Engineer: This site, on a bacterial transposase IS30-like HTH domain-containing protein, mixes charged side chains with exposed hydrophobic ones, mostly on helices. How does a nanobody cover the greasy parts without burying charges unpaired?

The target sequence is: MDYKHLTEEERHQIDDLKREGFNQKQIAKKIGRSPSTLSRELRHNKGERGWRPRQAQHKAVMKAEIFSAR

The starting nanobody is: QVQLVESGGGSVQAGGSLRLSCAASGSTFILTSMGWFRQAPGKEREGVAALSIGRGTTYYADSVKGRFTVSLDNAKNTVYLQMNSLKPEDTALYYCAARDFRLSRYYPEGYYHYWGQGTQVTVSA

Predicted structure:
Amino acid sequence: MDYKHLTEEERHQIDDLKREGFNQKQIAKKIGRSPSTLSRELRHNKGERGWRPRQAQHKAVMKAEIFSAR
Amino acid sequence: QVQLVESGGGSVQAGGSLRLSCAASGSTFILTSMGWFRQAPGKEREGVAALSIGRGTTYYADSVKGRFTVSLDNAKNTVYLQMNSLKPEDTALYYCAARDFRLSRYYPEGYYHYWGQGTQVTVSA
């Protein structure tokens, strides 16, 4: 399991979880992967090397999203 | 499927306190945010208090700041709303909502994917 390459779906899930504020260790646990697998696979994808967190969102924007009743 | 079950509602006099609970149960899920909403008769549903699990941040409507506290027991997948110094205008049906990260890409039309059926809070003068 830990030796399998990340799927395209898993890469999207990682991005979504980074947007939600989770760190790499937490993300690995949530998608069922080891932290070392994430680190190794993300280093192989240079565009994702450096693990770019989402730009800090204005607190007002976050409040509008999290208070959406839709 | 995930179910949210609210509890802890009831009737109190102004100045009183209540503690609401919302337990998430069901098949495998990964929650990234949970929140409390309320709806009084004839009004639109409004956000009351919420938290982002990943960021560890809490958010409050201005009308409840300093009186209400949202918290999470991660081990139990249960969010709480401690309501102190209750006022008659806090009277409403209170709903729990939860965001599942696995659904966010496939169901983008709403921020929360699961909603409870609500628990009534009534505050008399």

Analyst: Every structure and binding outcome here is computed, not measured. Numbering runs sequentially along each chain, not by an antibody scheme. Each variant is built on the running best, initially the starting design.

Engineer: Does the Y112R variant show enhanced affinity over the running best?

Analyst: No, predicted affinity is diminished. Tyr112 in the binder's CDR3 lies against target Ile66 and hydrogen-bonds to its backbone. The arginine variant cannot be placed reliably, so I can only infer that a ring suits this hydrophobic neighbour better than a charge.

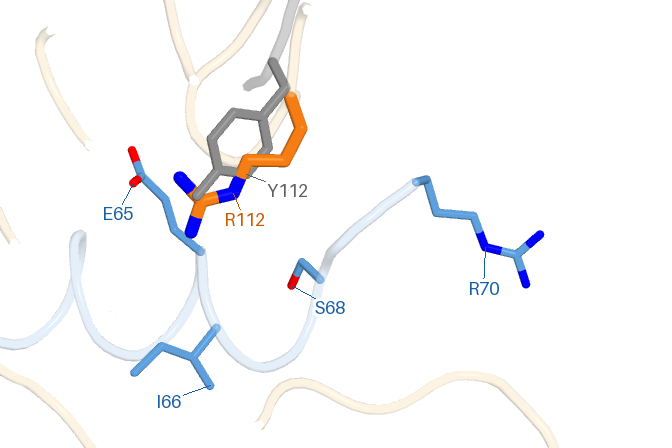
Y112R near target Glu65, Ile66, Ser68 and Arg70, with the old side chain gray, the new one orange and target residues blue. Throughout, dashed lines are the polar contacts of just the one model drawn; the discussion ignores those that don't recur across predictions.

Engineer: Suppose Y59F were present. Would this become a poorer binder?

Analyst: No, it is predicted to be about as good. Either ring at this CDR2 position rests on target Lys59, Met62, Lys63, Ile66 and Phe67, so the hydroxyl appears dispensable. Ties are not carried forward, so tyrosine stays.

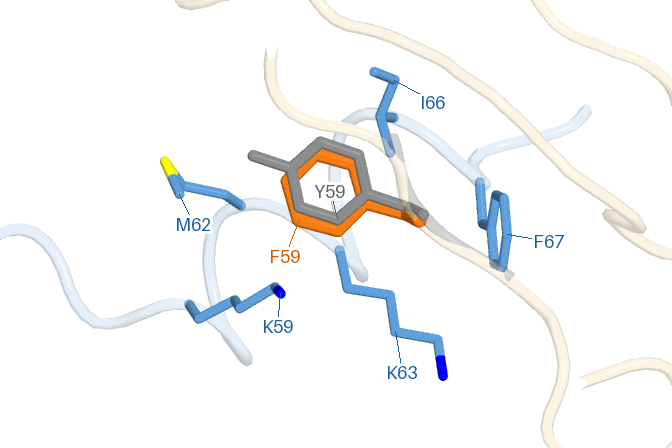
Y59F beside target Lys59, Met62, Lys63, Ile66 and Phe67.

Engineer: If the binder carried G54S+Y111A, would binding get stronger?

Analyst: No, it is predicted to weaken. Binder Gly54 grazes target Glu20, Gly21 and Phe22, while binder Tyr111 covers target Glu65 and Ile66. No dependable arrangement emerges for the variant. Losing the ring could cost packing, but either mutation may be responsible.

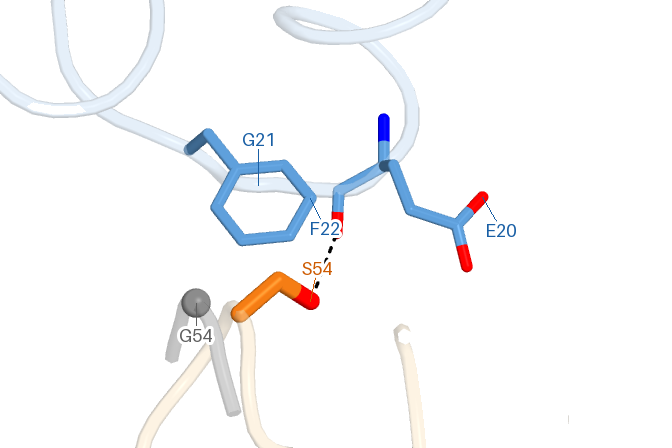
G54S near target Glu20, Gly21 and Phe22.

Engineer: Does G54K+E109K compromise binding relative to the running best?

Analyst: Yes, it compromises modelled binding. One lysine puts bulk where the binder's glycine skims the target. The other reverses the charge of binder Glu109, whose backbone hydrogen-bonds to target Arg70. Crowding and repulsion are both plausible, but the variant's placement is too uncertain to tell.

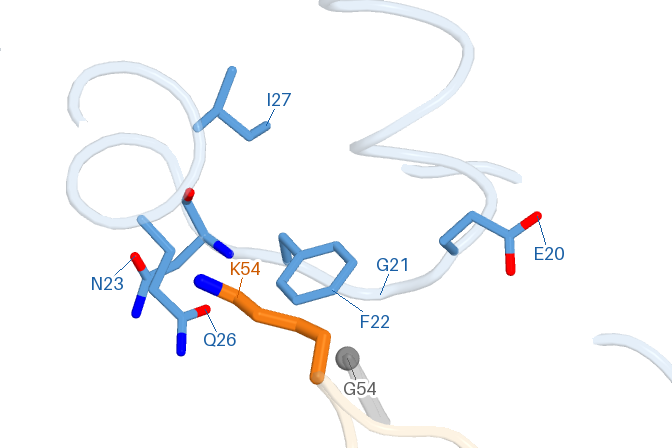
G54K, overlaid on the earlier design's pose, near target Glu20, Gly21, Phe22 and Gln26.

Engineer: Does S104K enhance affinity?

Analyst: No, computed affinity is comparable. Binder Ser104 hardly reaches target Asp16, whereas lysine forms a salt bridge with it. However, binder Arg99 loses its bridge to target Glu20, so the changes may cancel.

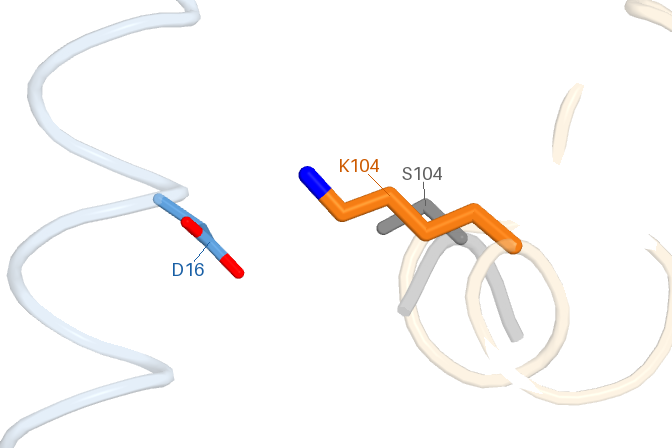
S104K beside target Asp16.

Engineer: Suppose Y59R+Y111L were present. Would the binder be poorer?

Analyst: Yes, the prediction is a poorer binder. Both tyrosines lean on target Ile66 and its neighbours, and the variant has no trustworthy pose. Losing broad aromatic cover may be the cause, though the two effects cannot be separated.

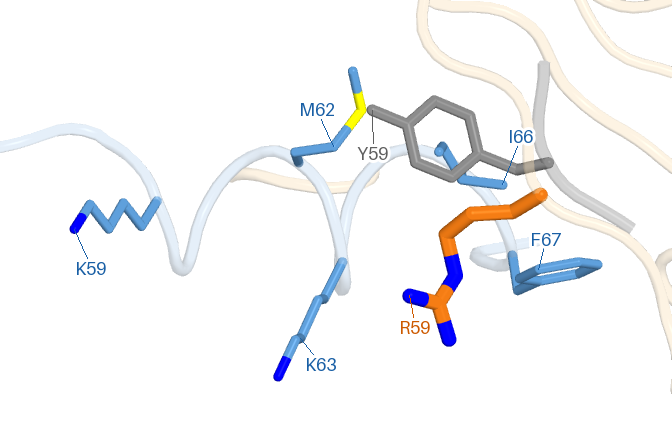
Y59R near target Lys59, Met62, Lys63, Ile66 and Phe67.

Engineer: If it carried I30A+S33R, would binding get stronger?

Analyst: Yes, predicted binding gets far stronger, and this becomes the running best. In CDR1, Ala30 gives up the isoleucine's contact with target Lys30. Arg33 keeps the serine's contact with target Ile66 and also reaches target Glu20, lying against it and forming a salt bridge. Arginine's long stem and charged tip seem suited to spanning a hydrophobic residue and an acid.

Elsewhere, binder Phe29 gains a backbone hydrogen bond to target Lys30, binder Ser52 bonds to the target Glu20 backbone, and binder Arg99 pairs with target Asp16. Binder Ala50 leaves target Ile66 and Phe67, and binder Arg55 leaves target Glu20. The gain belongs to the two mutations together.

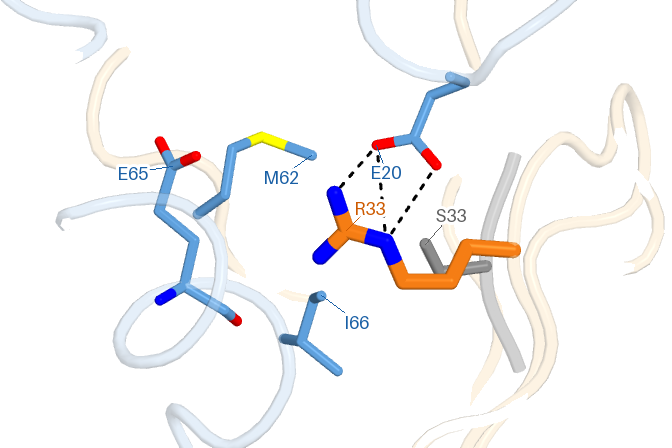
S33R among target Glu20, Met62, Glu65 and Ile66.

Engineer: Does R102K compromise binding relative to that new running best?

Analyst: No, it is predicted to match it. Either side chain in this CDR3 position only brushes target Gln13, so the swap preserves charge and has little contact to disturb.

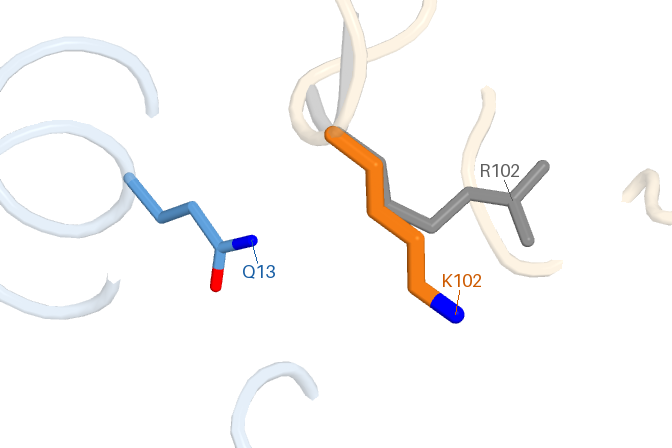
R102K near target Gln13.

Engineer: Does the T32I+R33H variant show enhanced affinity?

Analyst: No, expected affinity is diminished. Binder Ile32 touches target Glu20 and Phe22, as threonine does. Binder His33 still meets target Glu20 and Ile66, but a hydrogen bond replaces the salt bridge. Histidine is mostly neutral, which may explain the drop, although it is not isolated here. Binder Ile53 also loses target Phe22, and binder Tyr106 its bond to target Glu9.

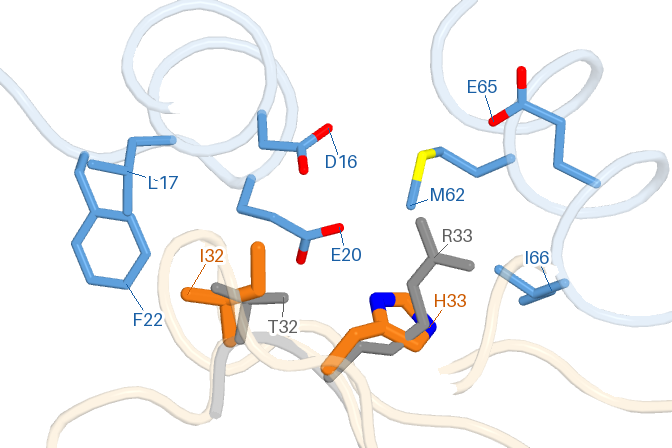
T32I+R33H near target Asp16, Glu20, Phe22 and Ile66.

Engineer: Suppose R105Y were present. Would binding be poorer?

Analyst: No, it is modelled as about equally good. Binder Arg105 lies along target Glu8, Glu9 and His12, its backbone bonding to that histidine. Tyrosine covers the same residues and hydrogen-bonds to Glu8 instead. Despite the nearby acids, positive charge seems unnecessary here.

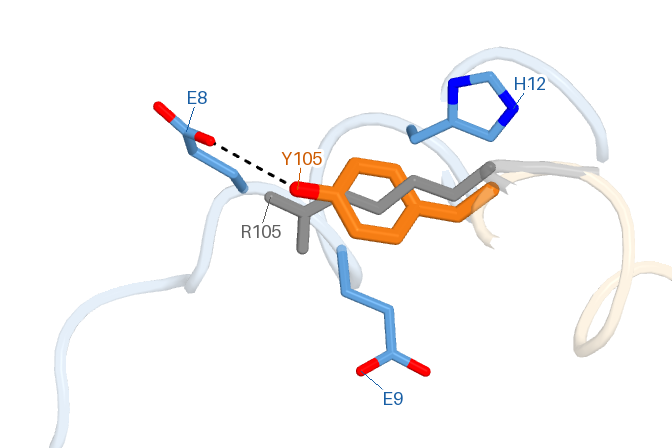
R105Y beside target Glu8, Glu9 and His12.

Engineer: If the binder carried Y59H, would binding strengthen?

Analyst: Yes, it is predicted to strengthen, and Y59H joins I30A+S33R in the running best. By now binder Tyr59 rests only on target Ile66, and histidine does likewise. Binder Arg33 loses its packing against target Glu20 but retains the salt bridge. These contacts do not explain the gain.

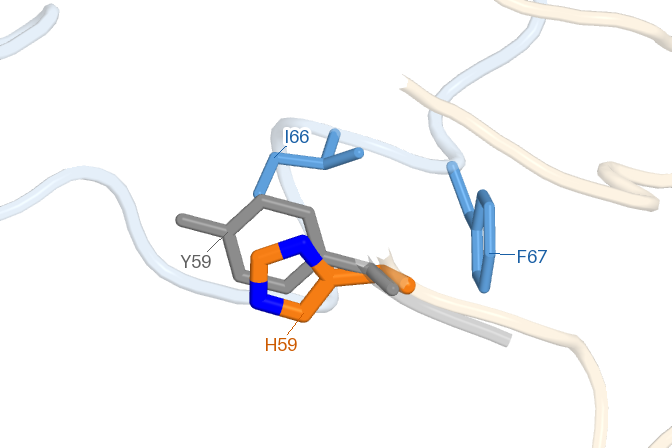
Y59H beside target Ile66 and Phe67.

Engineer: Does R33H alone compromise binding?

Analyst: Yes, it compromises predicted binding. Binder His33 sits against target Glu20 and Ile66 without a salt bridge. Binder Ser52 and Tyr60 lose hydrogen bonds to the target, while binder Arg55 gains some. This isolates position 33 and suggests that touching the acid is no substitute for pairing with its charge.

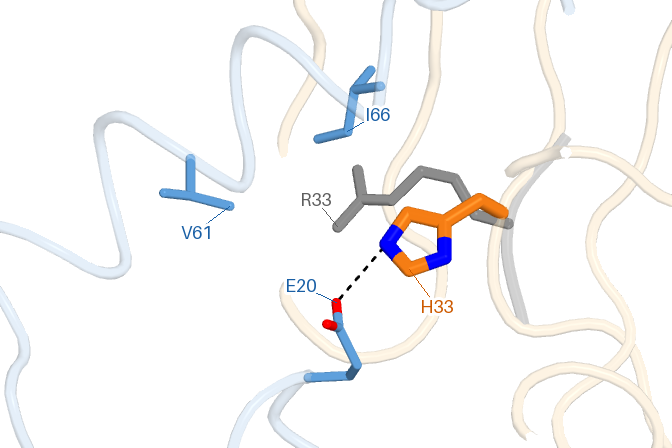
R33H among target Glu20, Val61 and Ile66.

Engineer: Does F29W enhance affinity over the running best?

Analyst: No, modelled affinity is comparable. Binder residue 29 hydrogen-bonds to target Lys30 through its backbone, which tryptophan supplies just as phenylalanine does.

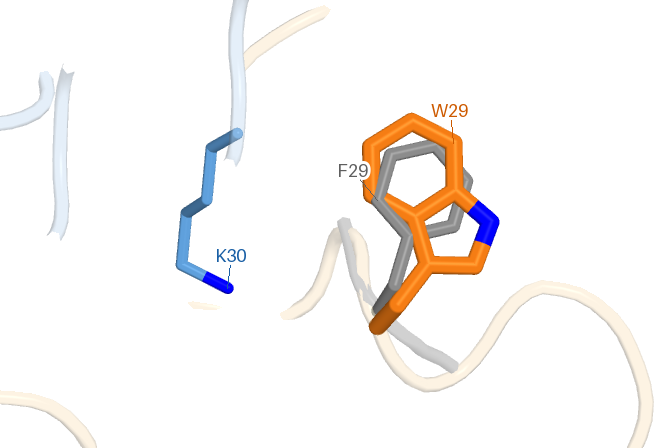
F29W near target Lys30.

Engineer: Suppose Y106H+Y111R were present. Would this be a poorer binder?

Analyst: Yes, a poorer one by prediction. Binder Tyr106 touches and hydrogen-bonds to target Glu9, whereas histidine holds no stable contact. Binder Tyr111 now bonds to target Glu20 and covers target Val61, Glu65 and Ile66, but arginine turns to target Arg70 and its backbone. Binder Arg99 also loses its bridge to Glu20. New CDR2 hydrogen bonds to that acid apparently fail to compensate, and neither mutation can be blamed alone.

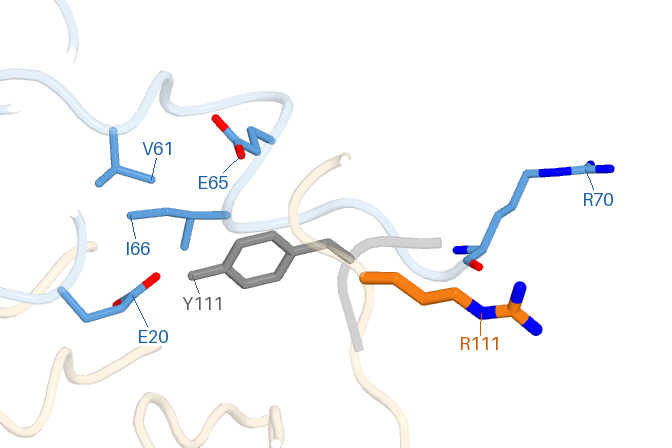
Y111R among target Glu20, Val61, Glu65, Ile66 and Arg70.

Engineer: With S104T, would binding get stronger?

Analyst: No, it is expected to stay about the same. Binder Ser104 skims target His12 and Asp16, while threonine hydrogen-bonds to the first and rests on the second. As with lysine here, extra contact brings no clear benefit, perhaps because these polar groups give up water to make it.

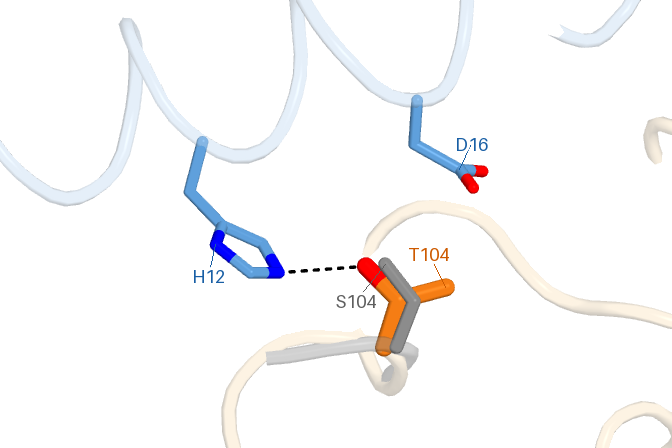
S104T beside target His12 and Asp16.

Engineer: Does F29L+S52A compromise binding?

Analyst: No, computed binding matches the running best. Binder Leu29 preserves the backbone bond to target Lys30. Binder Ala52 loses the serine's bond to the target Glu20 backbone, and binder Ile53 leaves target Phe22, so both contacts seem expendable in this setting.

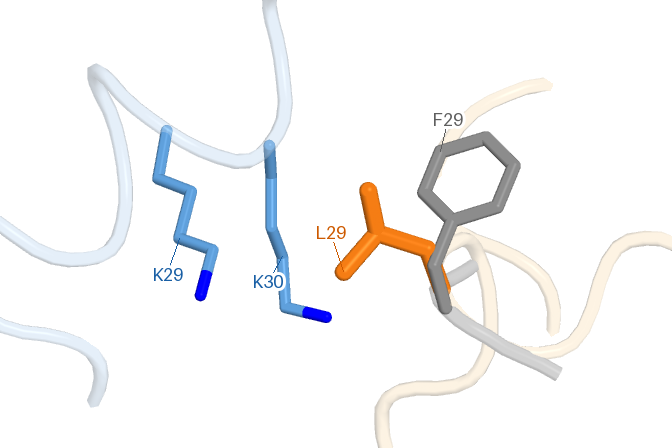
F29L near target Lys29 and Lys30.

Engineer: Does the R105M variant show enhanced affinity?

Analyst: No, predicted affinity is comparable. Binder Met105 drops the arginine's contact with target Glu8, stays against target Glu9 and His12, and adds a backbone bond to the histidine. Again, a sizeable neutral side chain appears sufficient.

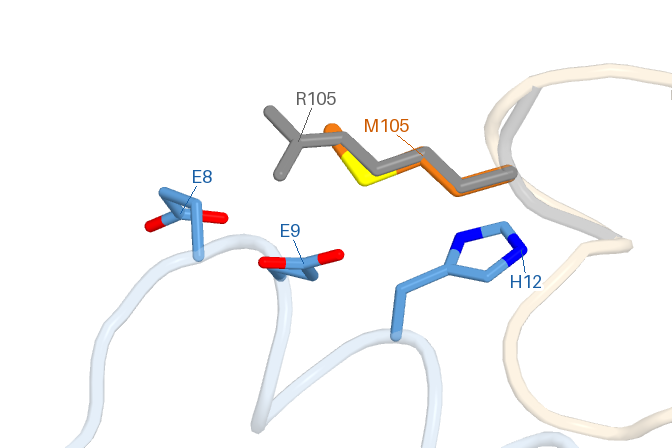
R105M beside target Glu8, Glu9 and His12.

Engineer: Which design is best overall?

Analyst: The one carrying I30A+S33R+Y59H. It is predicted to bind far better than the start, with moderate confidence in the modelled interface.

Its sequence is: QVQLVESGGGSVQAGGSLRLSCAASGSTFALTRMGWFRQAPGKEREGVAALSIGRGTTHYADSVKGRFTVSLDNAKNTVYLQMNSLKPEDTALYYCAARDFRLSRYYPEGYYHYWGQGTQVTVSA

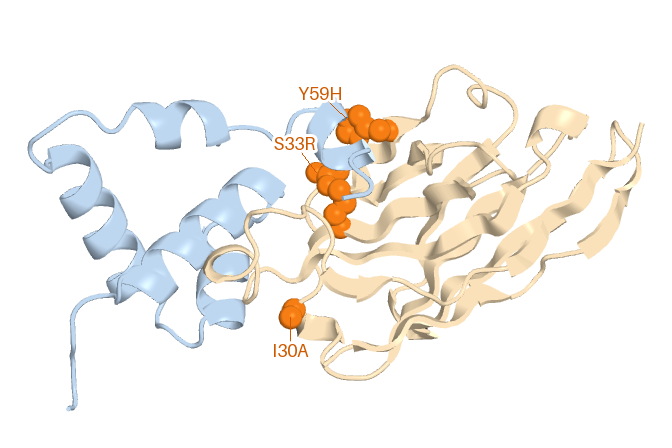
The final complex, with the target pale blue, the binder pale orange and the I30A+S33R+Y59H side chains as orange spheres.

Engineer: What does this target want from a binder?

Analyst: The predictions favor long, positive side chains at its central acids: binder Arg33 pairs with target Glu20, and binder Arg99 with target Asp16 and Glu20. They also favor rings around target Ile66, supplied by binder Tyr111, Tyr112 and His59, with histidine preferred over tyrosine at 59. Alanine at binder position 30 accompanies the large gain, though its own share is unknown.

Around that core, binder Phe101 covers target Gln13, Leu17 and Lys30, and binder Tyr106 bonds to target Glu9. Framework Phe37, Arg45 and Trp115 meet the target stretch from Phe67 to Ala69. Binder positions 29, 102, 104 and 105 accept the substitutions tried without clear gain.

The predictions argue against histidine at binder position 33 and arginine at 112. Replacing binder Tyr111 or enlarging binder Gly54 also looks unfavorable, as do Y59R, Y106H and E109K, but that evidence comes only from paired mutations.